# Nanobody variants against a DUF6883 domain-containing protein

The target was a DUF6883 domain-containing protein from Nitrospiraceae.

Target sequence: MKRSNAARAIVDVRKLRDYCLSREHPRGQHKARVFQSALGWTAASAEEVRRRLLEVVQREEATFLGSDDCGKRYALDFSVHGPAGPVTVRSLWIVRRDEDFPRFASCYIL

Starting nanobody, numbered sequentially along the chain: EVQLLESGGGEVQPGGSLRLSCAASGFTVSDYAMSWYRQAPGKQREWVSIILRNGNTNYAESVKGRFTISRDNAKNTLYLQMSSLRAEDTAVYYCARSLYSSTIVLGSDWPYWGQGTLVTVKP

Computed backbone of the complex, before any changes:
Amino acid sequence: MKRSNAARAIVDVRKLRDYCLSREHPRGQHKARVFQSALGWTAASAEEVRRRLLEVVQREEATFLGSDDCGKRYALDFSVHGPAGPVTVRSLWIVRRDEDFPRFASCYIL
Amino acid sequence: EVQLLESGGGEVQPGGSLRLSCAASGFTVSDYAMSWYRQAPGKQREWVSIILRNGNTNYAESVKGRFTISRDNAKNTLYLQMSSLRAEDTAVYYCARSLYSSTIVLGSDWPYWGQGTLVTVKP
């Protein structure tokens, strides 16, 4: 993933607020519980997490995960200081077939 | 201009204690996450302790229970109280400030460093 294309990355705050950090989302609620317990992140944190993800995608090395009909998928891991010590967050990104920049898909704690 | 100046290092016997200070200028110490790192000769710099904006603290496992990080907002100063010192604690100790005034602090977010203060624990 090229750094200049990472500067054009998109993080839709709703994927954080309404999914990864949402206690109400049917598939995301377990992620949200882990984020809250390990890092104190809640849906109210979503915009700050979004800003940090935009920085991470420009600074950290991506791991190519493979291609599918939707595009090329990447993981970016980064360390975050939490109340019980550092944890690693894996962020998942897609570069769609007809695009040349990454879009944030989801994240979880390893 | 952000400046960090460590002091309080020196020689100490095993089991002894030291208090390191980090005088901060150019910012208010309570507005940022602040941390201590150390670098022993021939080794990579390693994280020691952090105090977050909200006052929460954490420690590397190797120092937990022996070191205490604190800050004094009136003096704009960060501290590391070290006790039960061991030979493996010998290192240059650096204080660091996080990049942003933020409640989310990445492990990679430490652009501002002091020059360091040497702690030597004699055998």

All structures and outcomes described here were computed, and none was checked by experiment.

Step 1. The mutation I104V shortened a binder CDR3 residue that lay against target W41, E48 and V49 and hydrogen-bonded through its backbone to target R52. Predicted binding was reduced, and the starting design remained the parent sequence. The variant could not be placed reliably on the target. Valine is one carbon smaller, so this patch probably needed the reach of isoleucine.

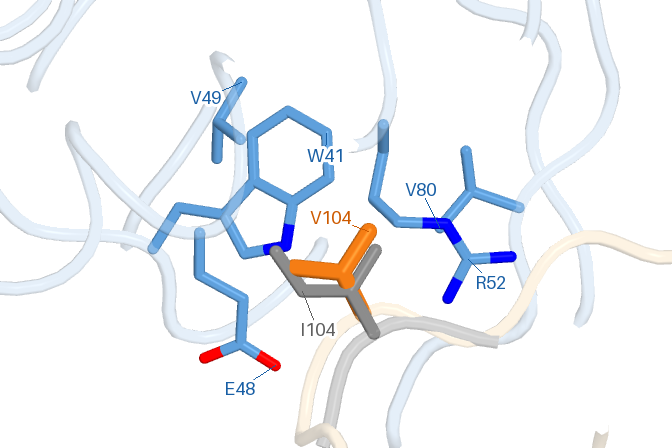
I104V beside target W41, E48, V49 and R52, with the old side chain gray, the new one orange and target residues blue. Dashes in these pictures mark polar contacts in a single prediction; a bond that most other predictions lack is treated as absent in the text.

Step 2. L106Y and W110S were made together in CDR3, where L106 rested against target R52 and F78 and W110 only grazed target H81. The pair was predicted to be deleterious and was dropped. No dependable binding geometry emerged. Tyrosine may have been too bulky or polar for the leucine site, but loss of the tryptophan could also have mattered.

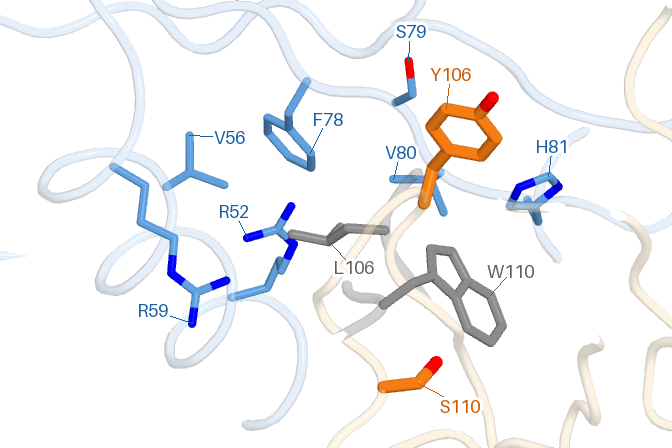
L106Y and W110S with target R52, F78, V80 and H81.

Step 3. I104A trimmed the CDR3 side chain that met target W41, E48 and V49, while G107D added an acid where the binder backbone paired with that of target S79. Together they were predicted to weaken binding, and neither was kept. The modelled complex was uncertain. Lost nonpolar contact at position 104 would agree with step 1, although the aspartate's share was unknown.

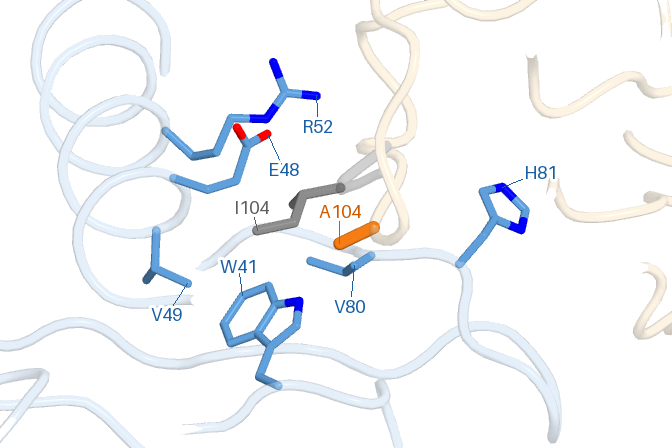
I104A with target W41, E48, V49 and R52.

Step 4. This step combined L106V and D109P in CDR3. L106 had contacted target R52 and F78, and D109 had formed salt bridges with target R52 and R59. Predicted binding was reduced, so the parent sequence stood. The variant had no reliable placement, but a shorter side chain, a lost charge and proline's restriction of the backbone were all plausible costs.

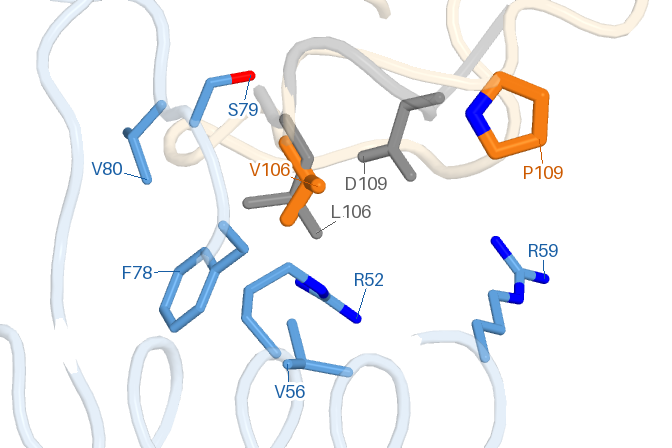
L106V and D109P with target R52, V56, R59 and F78.

Step 5. L52F put an aromatic ring at a binder CDR2 position that had made no consistent contact with the target. The mutation was predicted to be beneficial and entered the parent sequence. The new F52 lay against target H81, a strand residue also contacted by binder W47, I50 and V105. The larger, flatter side chain probably reached the histidine more easily.

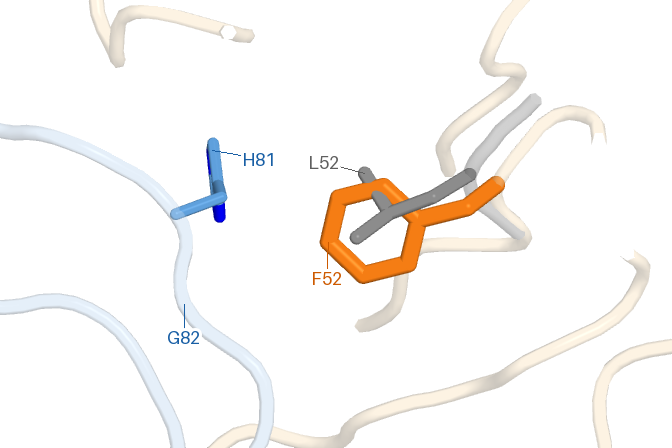
L52F with target H81 and G82.

Step 6. S102G and W110F altered CDR3, where S102 hydrogen-bonded to target E48 and W110 brushed target H81. Predicted binding improved, and both mutations were carried forward. G102 and F110 had only marginal contact with those respective partners, but the backbone of binder I104 gained a hydrogen bond to target E48. Glycine may have let the loop settle against the target helix, though its effect was not separated from that of W110F.

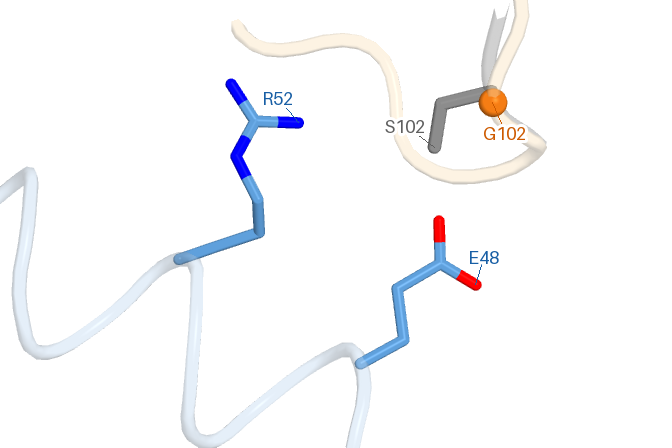
S102G with target E48 and R52.

Step 7. F52Q replaced the CDR2 ring next to target H81, and L106E replaced the CDR3 leucine that now touched target R52, F78 and V80. The combination was predicted to weaken binding greatly and was set aside. Its contacts could not be assigned with confidence. Placing a charge against the nonpolar F78 and V80 was a likely penalty, possibly compounded by loss of the ring.

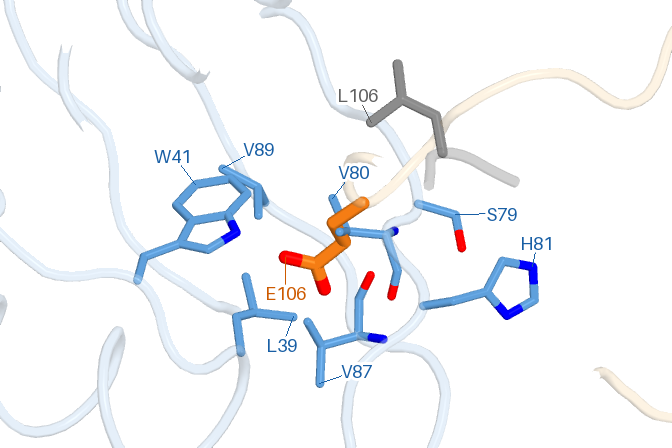
L106E, with the variant laid onto the parent's pose, shown with target W41, S79, V80 and H81.

Step 8. F52L returned the CDR2 residue lying against target H81 to leucine. Predicted binding was essentially unchanged, and the parent sequence kept F52. The leucine only skimmed target H81 and G82, while binder N58 gained a hydrogen bond to the backbone of target G85. That bond may have offset the lost contact, and the advantage of phenylalanine in step 5 seemed to depend on the surrounding sequence.

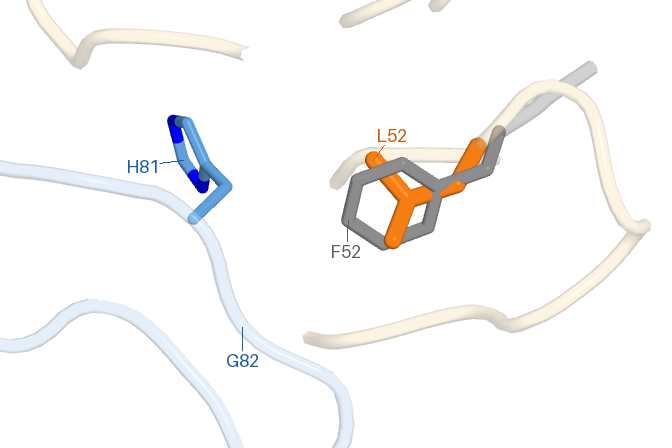
F52L with target H81 and G82.

Step 9. F52M changed the CDR2 contact with target H81, and L106G removed the CDR3 side chain that met target R52, F78 and V80. Predicted binding was sharply reduced, and the pair was discarded. No well-defined complex was obtained. Since position 52 had just tolerated leucine, lost packing and added flexibility at 106 seemed the likelier cause.

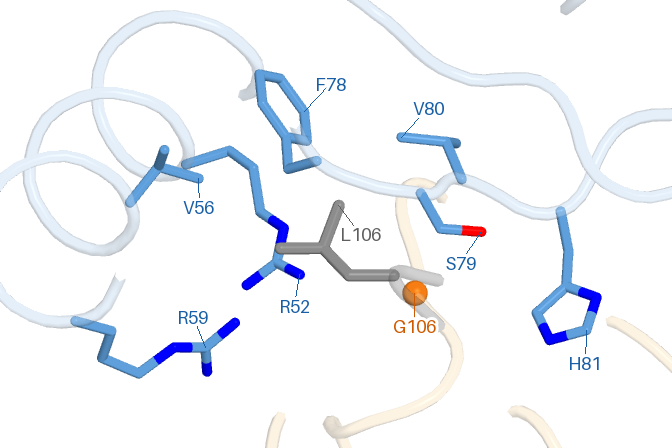
L106G with target R52, F78 and V80.

Step 10. N58H in CDR2 was paired with S98L in CDR3. N58 had hydrogen-bonded to the backbone of target G82 and P83, whereas S98 had no lasting target contact. These mutations were predicted to be strongly deleterious and were not retained. The binder's position became uncertain. Histidine may have suited the target loop poorly, or leucine may have disturbed the shape of CDR3.

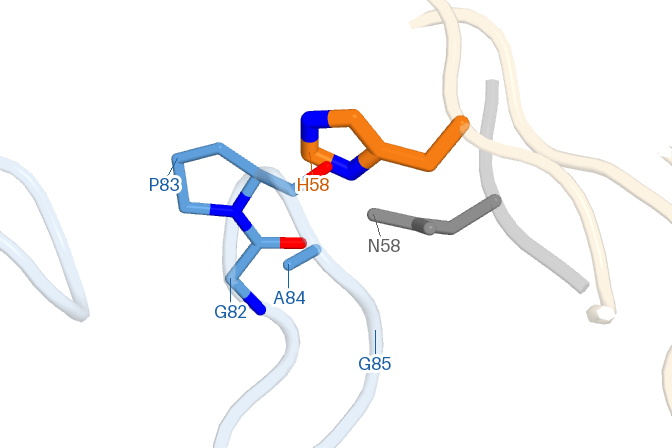
N58H with target G82, P83, A84 and G85.

Step 11. In CDR3, L106F enlarged the residue touching target R52, F78 and V80, and D109N neutralized the partner of target R52 and R59. The result was a large reduction in predicted binding, leaving the parent sequence as it was. No trustworthy arrangement was found. Asparagine cannot form salt bridges and the ring may have crowded its site, so either could have been responsible.

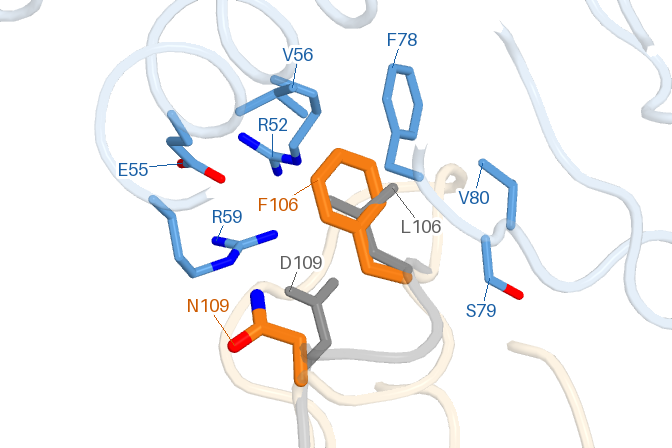
L106F and D109N with target R52, E55, R59, F78 and V80.

Step 12. T103Y changed a CDR3 residue that hydrogen-bonded to target E48 through both backbone and side chain. It was predicted to weaken binding, and threonine stayed. Y103 kept the backbone bond but lost the other, suggesting that a hydroxyl close to the main chain served the glutamate better than one at the far end of a ring.

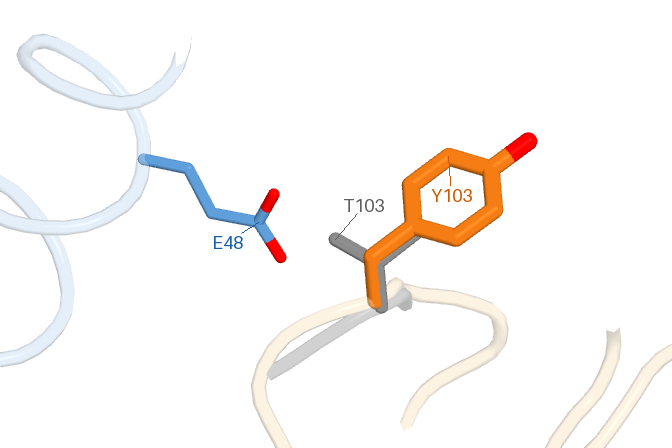
T103Y with target E48.

Step 13. V105W and L106M changed neighbors in CDR3. V105 had leaned on target H81 and paired with its backbone, while L106 had contacted target R52, F78 and V80. Predicted binding was greatly reduced, and neither mutation was adopted. The variant's contacts were unresolved. Tryptophan's bulk may have disrupted the pairing with the target strand, and methionine may have filled the leucine site less well.

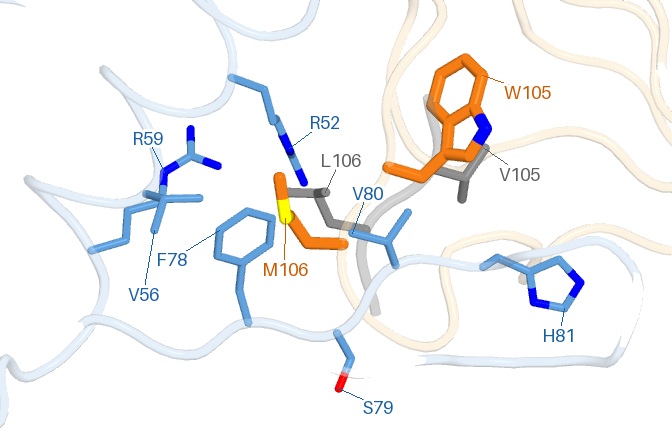
V105W and L106M with target R52, F78, V80 and H81.

Step 14. N58H in CDR2 was combined with G107S in CDR3. N58 had hydrogen-bonded to the backbone of target G82 and P83, and G107 to that of target S79. The pair was predicted to be deleterious and was left out. H58 kept its bonds, added one to the backbone of target G85 and lay against G82, P83 and A84. S107 kept the backbone pairing and added side-chain contact and a hydrogen bond with target S79. These richer contacts did not explain the outcome.

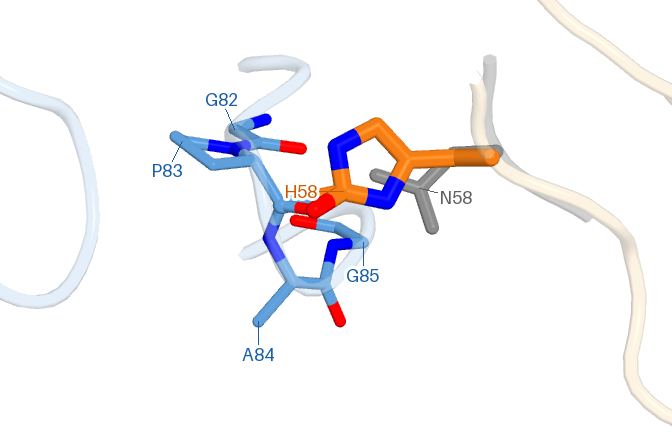
N58H with target G82, P83, A84 and G85.

Step 15. G107E and P111K introduced opposite charges into CDR3. G107 had paired with the backbone of target S79, and P111 had no stable target contact. They were predicted to strengthen binding greatly, and both joined the parent sequence. E107 preserved the pairing, rested against target S79 and hydrogen-bonded to target H81, while K111 made no consistent contact. The glutamate's reach to H81 was a plausible source of the gain, but replacing proline could also have helped the loop's conformation.

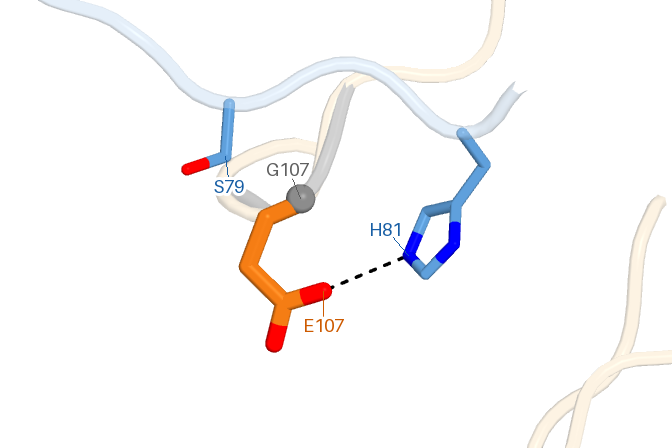
G107E with target S79 and H81.

Step 16. L106E and S108E added acids to CDR3, where L106 touched target R52, F78 and V80 and S108 hydrogen-bonded to target R59. Predicted binding was much reduced, and the parent sequence was retained. E106 formed salt bridges with target R52 and R59, but lost contact with V80 and sat near E55. E108 lay against target R59 close to E60. Binder E107 gained packing against target H81, while binder D109 lost its bridge to target R59. Repulsion from the target's acids and the lost contacts probably outweighed the new salt bridges.

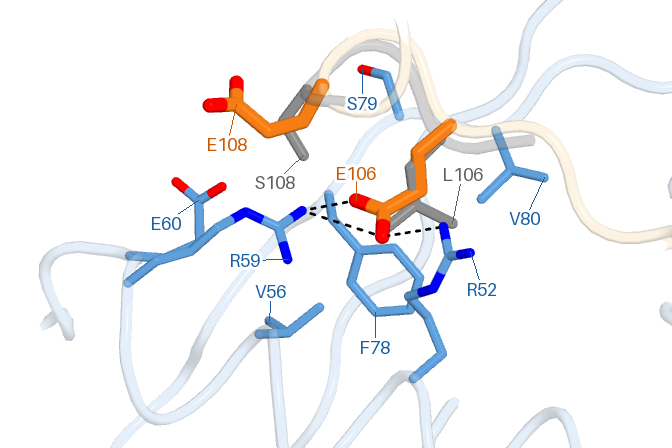
L106E and S108E with target R52, R59, E60, F78 and V80.

The best design overall came from step 15 and carried L52F, S102G, G107E, W110F and P111K. Its predicted binding was greatly improved over the start, and its interface was modelled with confidence.

Final sequence: EVQLLESGGGEVQPGGSLRLSCAASGFTVSDYAMSWYRQAPGKQREWVSIIFRNGNTNYAESVKGRFTISRDNAKNTLYLQMSSLRAEDTAVYYCARSLYSGTIVLESDFKYWGQGTLVTVKP

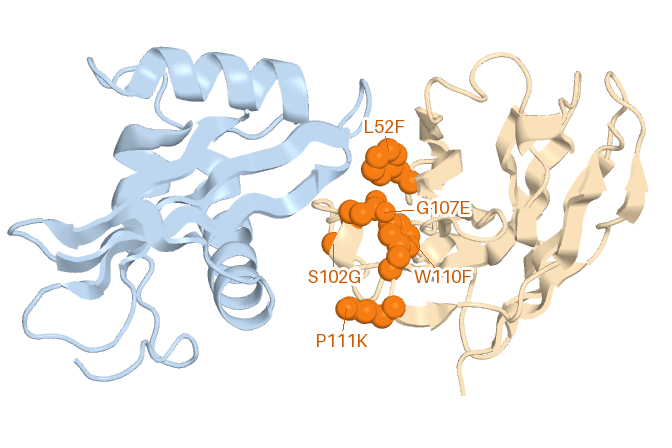
The final complex, with the target pale blue, the binder pale orange and side chains that differ from the start as orange spheres.

The predictions favored a CDR3 that paired with the target strand, through the backbones of binder 105 and 107 at target H81 and S79, and presented aliphatic side chains alongside. Binder I104 covered target W41, E48, V49 and R52, and even valine fell short there. Binder L106 met target R52, F78 and V80. Every variant replacing it had reduced predicted binding, although each carried a second mutation.

Along the target helix, the favored binder had a small hydroxyl side chain at 103 for target E48, Y100 against target R52 and E55, and an acid at 109 for target R52 and R59. Target H81 was surrounded by binder W47, I50, F52, V105 and E107, with leucine also acceptable at 52 in one background. Binder N58 held the backbone of the adjoining target loop. Binder G102 with F110, and E107 with K111, were supported only as pairs.

The predictions argued against shrinking binder 104, placing tyrosine at 103, or adding acids at both 106 and 108, where the target's arginines had acidic neighbors. They also disfavored the combinations that removed the charge at 109, put tryptophan at 105 or put histidine at 58, in the last case even when the modelled contacts looked more extensive.